Edits to a minibinder against a ParB/Sulfiredoxin domain-containing protein

The starting design is an 86-residue helical minibinder, and its target is a ParB/Sulfiredoxin domain-containing protein from Candidatus Kaiserbacteria. All structures and binding outcomes here are predicted, not measured.

Target: MAEEIKPLRHAVPMRSIPGDTHTAEHRGLRIDVYRLIHLTQKIPESEIEIEDLQHQMGDFCWTDEHGPITPEFVVHICQEIGYEKASTKYPSLAQHIDKIKNSDLSFPIILYKENIIDGMHRLAKAAIENHTRVKARVLDEIPEDALLPQEKKS

Starting design: NFIKELKKQLEVIRQNPDALKEVLAIIDQYPAEAVDDPEAKAKAYEAFKKHLGEENAEKVSKYVWRRLFNANKAGISFEAFSAMFQ

Modelled complex:
């Protein structure tokens, strides 16, 4: 008996917010995060130890005008001198700090297995404000209907 | 606290420039995509162990390896990266 590929494209209307895009990338897959959130709403929330996610906060996944930076660096600065002084002393980080400060921790972050797909600013906020755990939805698969076409530019 | 331990392990590497030099040479042998490559990790661990001993090699591998590799591939020197956490 051959194992069948489960279709992920059925029965859920996709609705984009006009002019609003939120894209994540994971191992070559491009993901529409708003679509992903919609398609995974029924997955139960759980609590994940922030320490288990700390390695990913050390990845150079953010950028400022000076080049690549890590969420962990921004967390460190905000832990040391607070949001306001951090924004003043490091103006190039102010946009990220503002997103962190204004994040809403009542919304779960999204993990694909162990990898953060969405919610790095929320995770950073939880770390800065001395939480030990963060609310998450842990996915076993990415719904095909959340995937975007591959985009290759020369 | 993870960042506190990271700062400690960055100092261990700072005090051991021969370990750093050997590990940077290993990193140069691999493309940016190879941070999780078991061969790269094993070579780095053995280099850390040779210079730092087993206990320090395990801690440095846990807290620093991924960051050192990725910083190097992003063109960020160890000195610049470690200064971010001083």
């Amino acid at each position: 008996m051959a194992e069948e590929i489960k279709p992920l494209r059925h029965a859920v209307p996709m609705r984009s917010i006009p002019g609003d895009t939120h894209t994540a990338e994971h191992r070559g897959l491009r993901i529409d995060v708003y679509r992903l959130i919609h398609l995974t709403q029924k997955i139960p929330e759980s609590e994940i130890e922030i320490e288990d996610l700390q390695h990913q906060m050390g990845d150079f996944c953010w950028t400022d005008e000076h080049g690549p930076i890590t969420p962990e660096f921004v967390v460190h600065i905000c832990q040391e001198i607070g949001y306001e002084k951090a924004s003043t002393k490091y103006p190039s980080l102010a946009q990220h700090i503002d997103k962190i400060k204004n994040s809403d921790l009542s919304f779960p972050i999204i993990l694909y297995k162990e990898n953060i797909i969405d919610g790095m600013h929320r995770l950073a906020k939880a770390a800065i404000e001395n939480h030990t755990r963060v609310k998450a939805r842990v996915l076993d698969e990415i719904p095909e209907d959340a995937l975007l076409p591959q985009e290759k530019k020369s | 606290n993870f960042i506190k331990e990271l700062k400690k392990q960055l100092e261990v590497i700072r005090q051991n420039p021969d370990a750093l030099k050997e590990v940077l040479a290993i990193i140069d042998q691999y493309p940016a995509e190879a941070v999780d490559d078991p061969e790269a990790k094993a070579k780095a661990y053995e280099a850390f162990k040779k210079h730092l001993g087993e206990e320090n090699a395990e801690k440095v591998s846990k807290y620093v390896w991924r960051r050192l590799f990725n910083a190097n591939k992003a063109g960020i020197s160890f000195e610049a990266f470690s200064a971010m956490f001083q």

From the binder's first helix, Phe2 rests on target Gln54, and Ile3 on target Glu72, Val75 and His76. In the fourth helix, Arg66 and Arg67 form salt bridges with target Asp59 and Glu72, respectively. Binder Asn70, Ala71, Ile76 and Phe81 gather around Phe60 in a target loop, while Met84 and Phe85 of the fifth helix lie against the target helix bearing Phe73. Each design is made from, and compared with, the template, meaning the best design so far.

1. L6R/F81I edits Leu6, which only grazes target Glu72, and Phe81, which packs against target Phe60. The prediction: a much worse binder. No reliable pose emerges. A charge in the first helix or the loss of an aromatic ring could each be responsible.

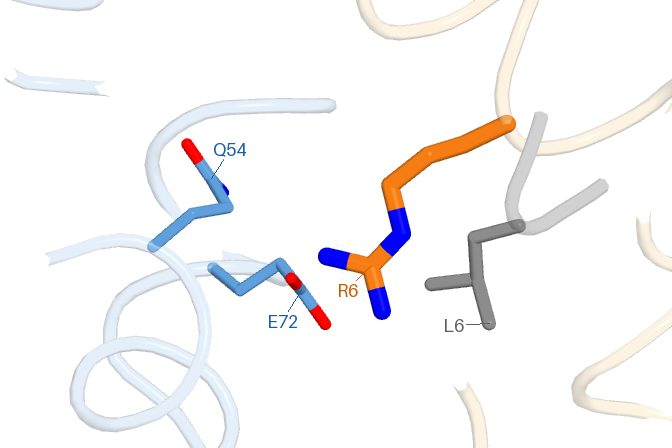
L6R overlaid on the template's pose near target Gln54 and Glu72, with the old side chain gray, the new one orange and target residues blue. Here and below, any dashes link polar atoms that lie close in one sampled model; the discussion ignores those that don't recur across predictions.

2. F2H/L6A replaces the ring resting on target Gln54 and shortens the leucine near target Glu72. The modelled complex seems far more loosely bound, with no dependable placement. Both edits take nonpolar surface from the first helix, and their effects cannot be separated.

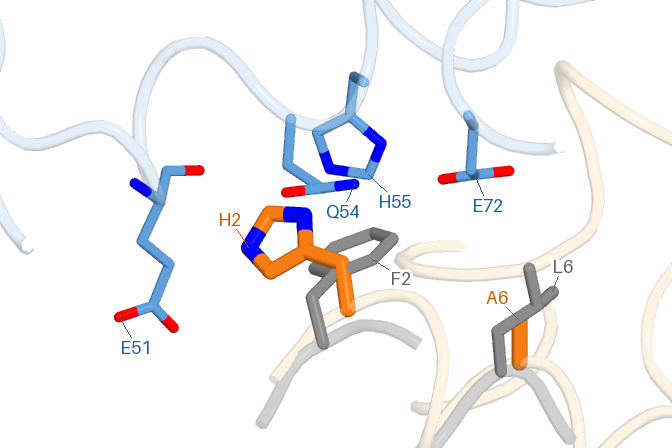
F2H/L6A overlaid on the template's pose, with target Glu51, Gln54, His55 and Glu72.

3. F85L edits the fifth-helix residue that spans target Glu72, Phe73 and His76. Predicted affinity falls sharply, and the binder's position becomes uncertain. Leucine is still hydrophobic, so this patch probably needs the breadth of a flat ring.

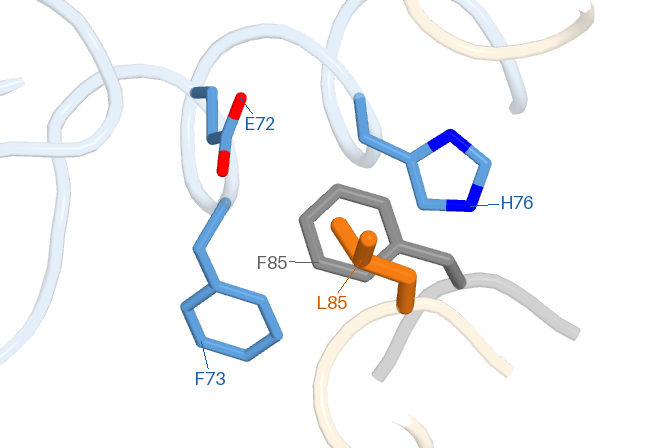
F85L beside target Glu72, Phe73 and His76.

4. M84F/F85I changes Met84, which touches target Phe73, together with Phe85, which covers target Glu72, Phe73 and His76. Against the target, the pair makes for a much worse predicted binder. No firm pose is found. A ring at 84 apparently cannot replace the one at 85, though it may also do harm of its own.

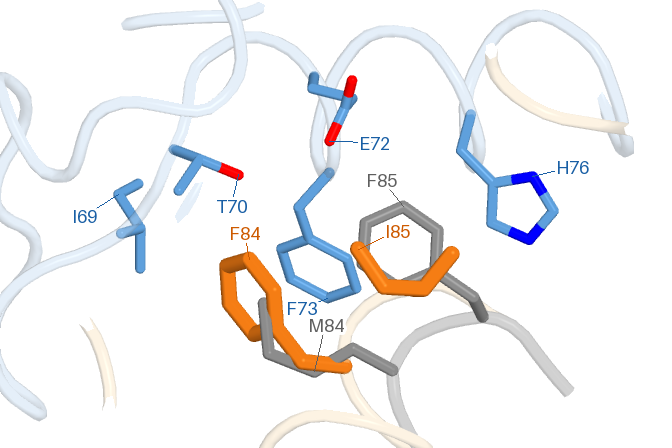
M84F/F85I overlaid on the template's pose, with target Thr70, Glu72, Phe73 and His76.

5. L6K alone puts a positive charge in place of the leucine that brushes target Glu72. Annotation: strongly affinity-reducing in the model. The binder finds no convincing pose, despite the nearby acid. So slight a contact does not explain this; Leu6 may instead hold the first helix against the rest of the binder.

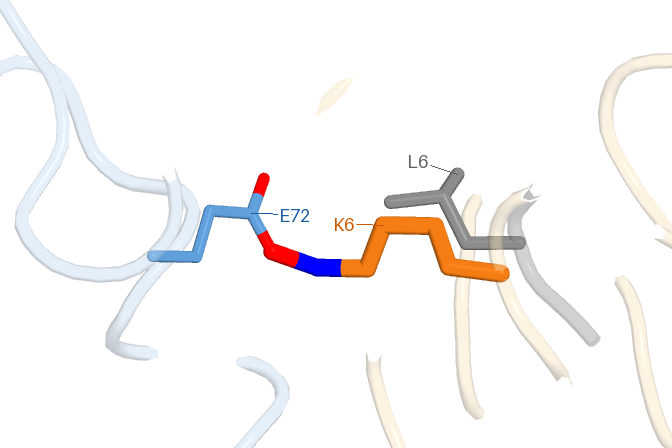
L6K near target Glu72.

6. A74E adds an acid in the fourth helix, where Ala74 has no lasting target contact. On a quick pass, the edit seems binding-neutral in the prediction. Glu74 reaches target Phe60, but an aromatic ring offers a carboxylate no charge partner, which may be why the contact gains nothing. The starting design remains the template.

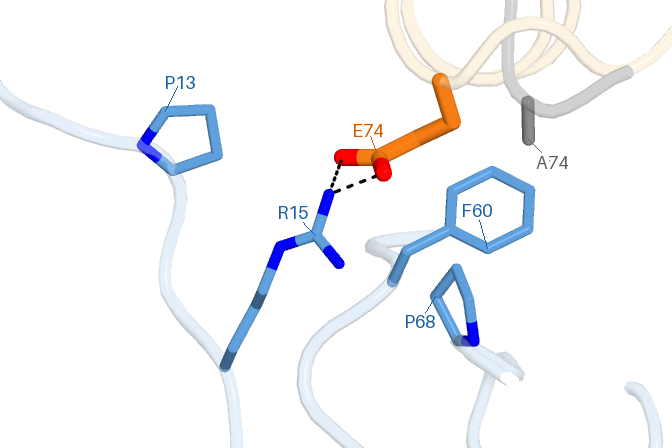
A74E with target Pro13, Arg15, Phe60 and Pro68.

7. A83K edits a fifth-helix alanine that makes no steady contact with the target. The prediction: a better binder. Lys83 makes none either, so contacts do not explain the gain. Added positive charge might suit a site rich in acids. A83K is carried into the template.

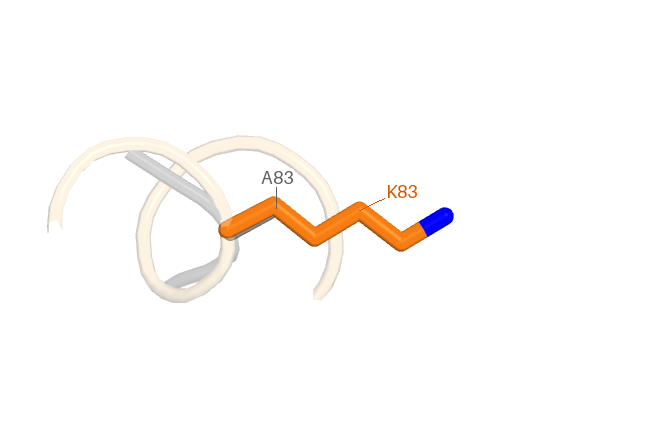
A83K, with no target residue near enough to draw.

8. R67K/A71V edits two fourth-helix residues. Arg67 hydrogen-bonds to the backbone of target Gln54, lies against Gly58 and forms a salt bridge with Glu72; Ala71 touches target Phe60. The modelled complex seems much more loosely bound and has no trustworthy pose. Lysine keeps the charge but has fewer hydrogen-bond donors, and valine adds bulk, so either could contribute.

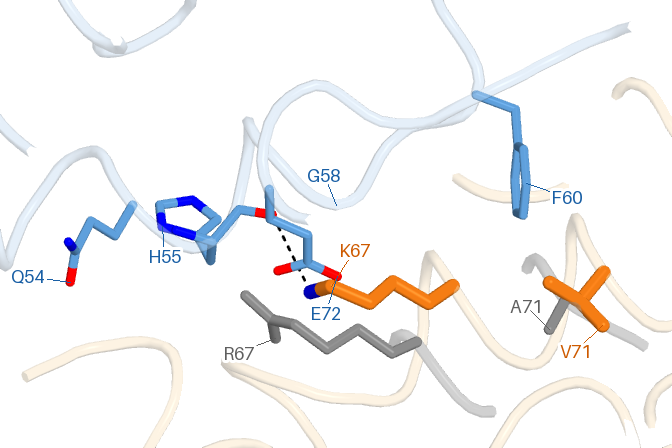
R67K/A71V with target Gln54, Gly58, Phe60 and Glu72.

9. F2L/L6S removes the ring on target Gln54 and makes the residue beside target Glu72 small and polar. Predicted affinity drops steeply, leaving the placement unresolved. Every design that replaces Leu6 has fared similarly, so this says little about leucine at 2.

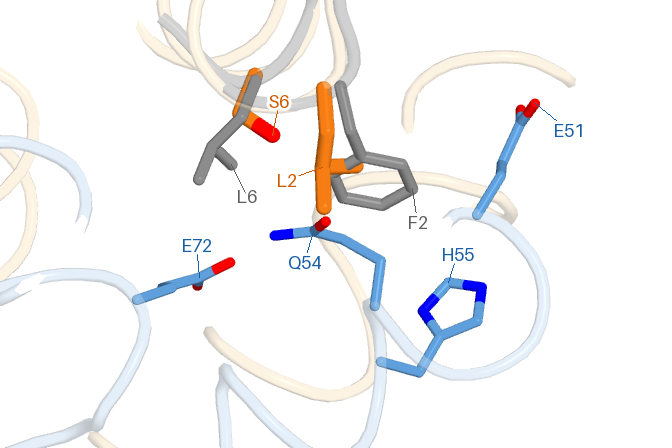
F2L/L6S overlaid on the template's pose, with target Glu51, Gln54, His55 and Glu72.

10. L6A/R67N shortens both Leu6, at the edge of target Glu72, and Arg67, which links that acid to target Gln54. This makes for a far worse binder in the model, with no settled pose. Asparagine is neutral and probably too short to make the link, but the Leu6 edit clouds the attribution.

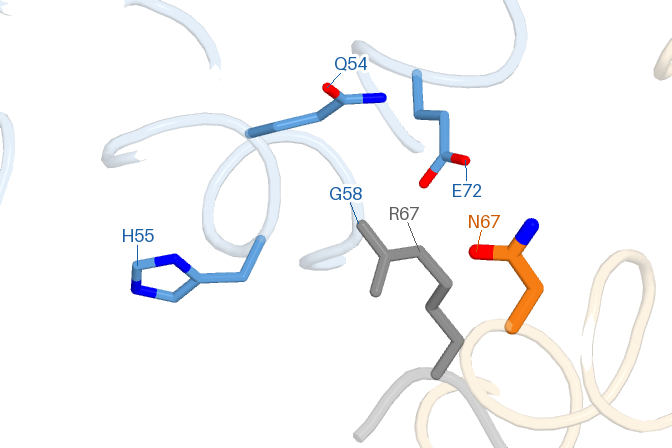
R67N with target Gln54, His55, Gly58 and Glu72.

11. I76A trims the residue that packs against target Phe60 from the loop between the binder's fourth and fifth helices. Annotation: predicted to be strongly affinity-reducing. The binder cannot be placed reliably. A methyl group probably leaves a gap in the hydrophobic pocket around the target's ring.

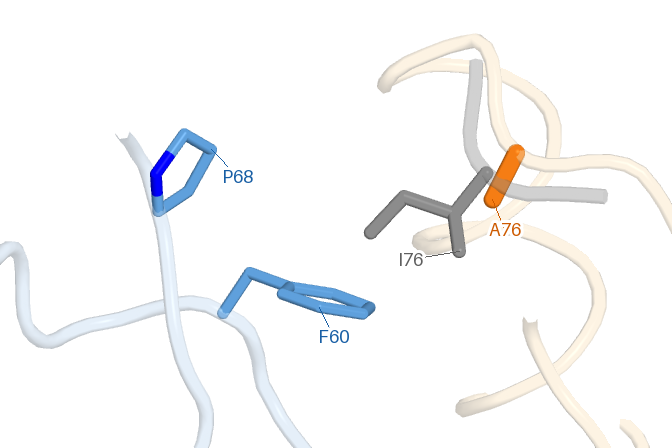
I76A with target Phe60 and Pro68.

12. A71V, now alone, enlarges the small residue touching target Phe60. On a quick pass, it seems to hurt predicted binding badly. No clear pose remains, probably because a branched side chain crowds the ring. This edit is enough to account for design 8, leaving the effect of R67K unknown.

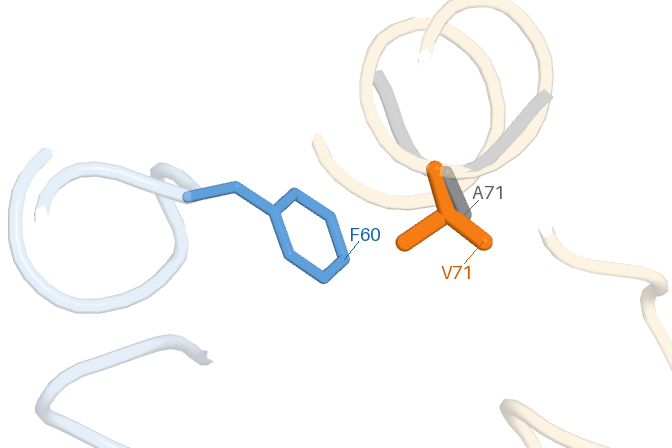
A71V overlaid on the template's pose beside target Phe60.

13. F85S puts a small polar residue in place of the ring over target Glu72, Phe73 and His76. The prediction: a far worse binder, without a dependable pose. Like the leucine and isoleucine designs, it suggests that this surface needs broad aromatic cover.

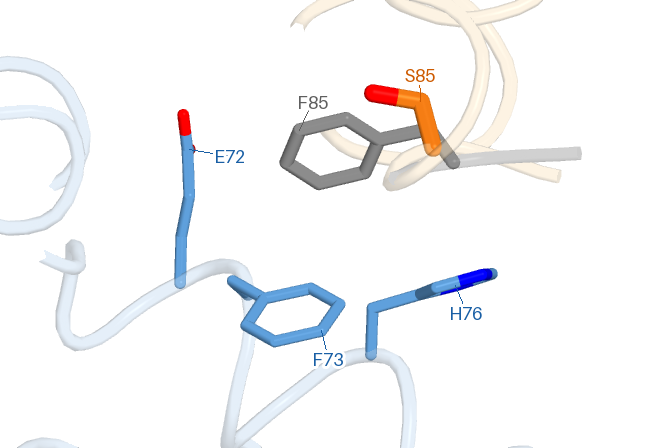
F85S overlaid on the template's pose, with target Glu72, Phe73 and His76.

14. R66Y replaces the fourth-helix arginine that touches target His55 and forms a salt bridge with Asp59. The modelled complex seems much more tightly bound. Tyr66 packs against target His55, Gln56 and Asp59. Binder Asn1 gains a hydrogen bond to target Gln79, Phe2 reaches target Met57 and Lys62 meets target Glu51, while Asn70 loses a hydrogen bond to target Asp59. A ring lying along this stretch is probably worth more than the salt bridge. R66Y joins A83K in the template.

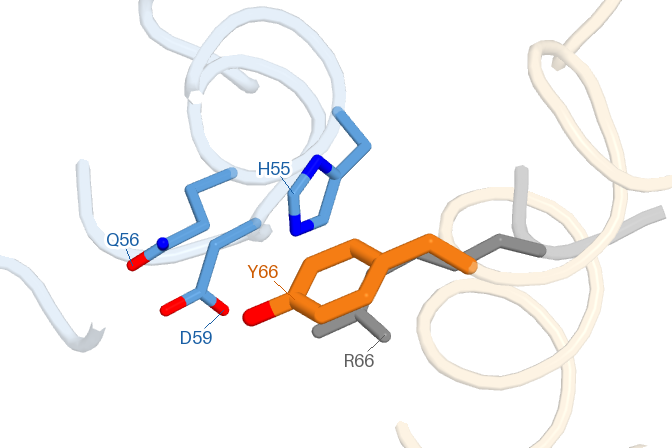
R66Y with target His55, Gln56 and Asp59.

15. K62E/R67K edits two basic residues of the fourth helix. Lys62 forms a salt bridge with target Glu51 and a backbone hydrogen bond with Gln54; Arg67 hydrogen-bonds to target Gln54, touches His55 and Gly58, and pairs with Glu72. Predicted affinity falls a long way, and the pose becomes uncertain. Glu62 would face a like charge and Lys67 may not sustain arginine's network, but neither is isolated.

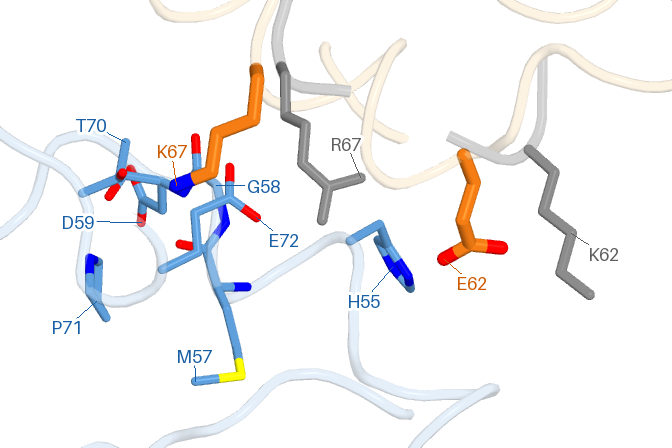
K62E/R67K overlaid on the template's pose, with target His55, Gly58, Asp59 and Glu72.

16. A74E returns on the current template, where Ala74 touches target Phe60. Here it makes for a much worse predicted binder. Glu74 packs against target Phe60 and Pro68, but three hydrogen bonds disappear: binder Asn1 to target Gln79, Lys62 to target Gln54, and Tyr63 to target Glu51. With position 74 now in the interface, the larger, charged side chain may shift the whole binder, where in design 6 it had room.

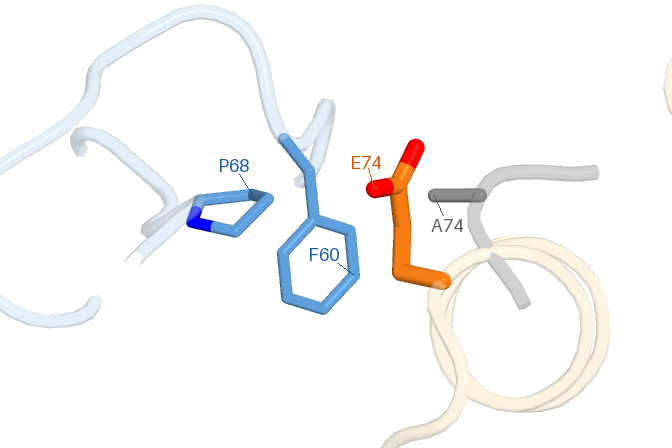
A74E with target Phe60 and Pro68.

17. F2W/W65F enlarges the ring on target Gln54 and Met57 and shrinks a fourth-helix ring with no steady target contact. Annotation: affinity-enhancing in the model. Trp2 spreads over target Ile50, Gln54, Met57, Glu72 and Ala127 and hydrogen-bonds to Glu72, while Phe65 stays clear of the target. Binder Tyr66 and Asn70 gain hydrogen bonds to target Asp59, though Lys62 no longer packs against target Glu51, nor Tyr66 against target Gln56. The indole's size and NH donor offer a plausible explanation, but neither edit is tested alone. Both enter the template.

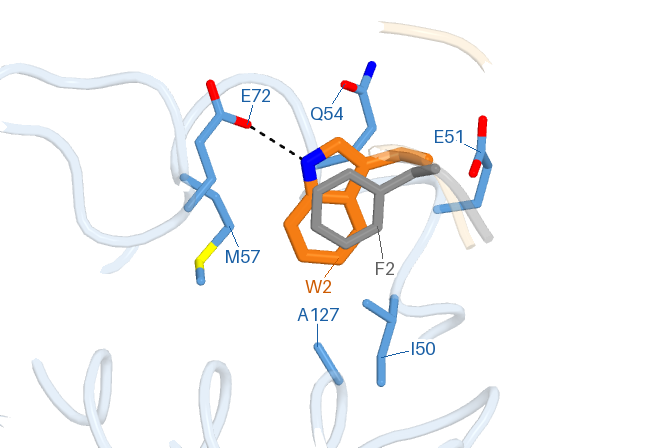
F2W with target Ile50, Gln54, Met57, Glu72 and Ala127.

18. I3M/A71D edits Ile3, which sits on target Val75 and His76, and Ala71, next to target Phe60. On a quick pass, the pair seems very harmful to predicted binding. No reliable pose is found. Aspartate would bring bulk and charge where even valine is not tolerated, so the effect of the more flexible methionine stays open.

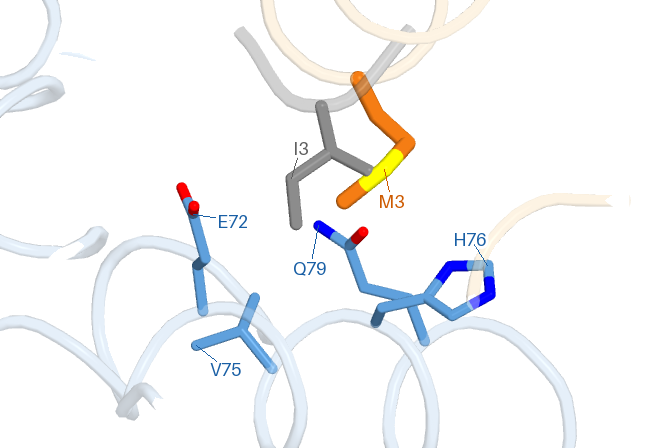
I3M overlaid on the template's pose, with target Glu72, Val75, His76 and Gln79.

19. Y63K replaces a fourth-helix tyrosine that hydrogen-bonds to target Glu51 and packs against Glu51 and Gln54. The prediction: a much worse binder. Lys63 makes no lasting target contact, and Trp2 loses its packing with target Ile50, Glu72 and Ala127. Binder Ala74 and Met84 now touch target Phe60, and Asn70 hydrogen-bonds to the backbone of target Gly58. Without the tyrosine, the binder seems to tip toward the target loop.

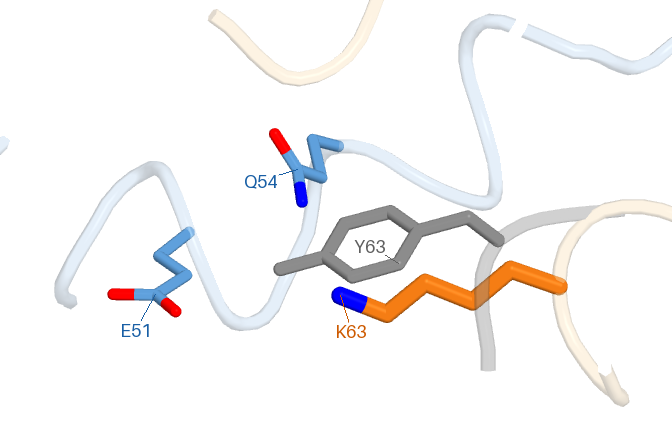
Y63K with target Glu51 and Gln54.

The best overall is design 17, carrying F2W/W65F/R66Y/A83K. It is predicted to bind far better than the start, with a confidently modelled interface.

Final design: NWIKELKKQLEVIRQNPDALKEVLAIIDQYPAEAVDDPEAKAKAYEAFKKHLGEENAEKVSKYVFYRLFNANKAGISFEAFSKMFQ

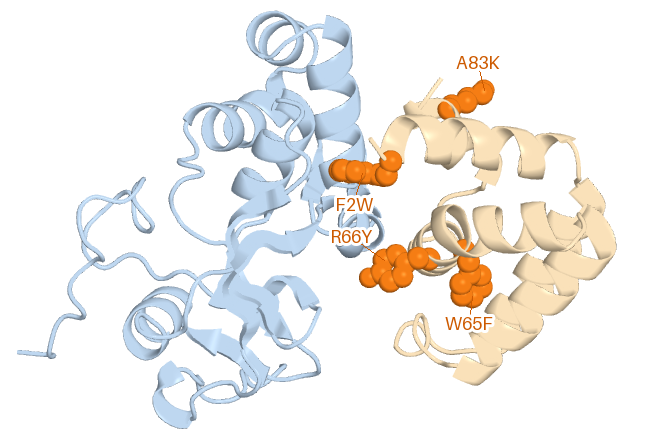
The whole final complex, with the target pale blue, the binder pale orange and side chains that differ from the start as orange spheres.

Against this target, the predictions favor aromatic side chains on the helical surfaces: phenylalanine at binder position 85 over target Phe73 and His76, tyrosine at 63 against target Glu51 and Gln54, and tyrosine at 66 along target His55 and Asp59. Tryptophan at 2 reaches across both target helices, although its gain comes together with W65F. Target Phe60 appears to want a close-fitting pocket, with tiny Ala71, larger Ile76 and Phe81 around it. Binder Arg67 and Lys62 pair with target Glu72 and Glu51, and Ile3 and Met84 add hydrophobic contact; these four and Phe81 are never edited alone, so keeping them rests mainly on their contacts.

The predictions also favor keeping Leu6 and adding Lys83, though neither does much directly at the interface. They argue against a smaller residue at 76 or 85, a larger one at 71, an acid at 74 once it meets the target, and trading a well-packed side chain for lysine merely because a target acid is near.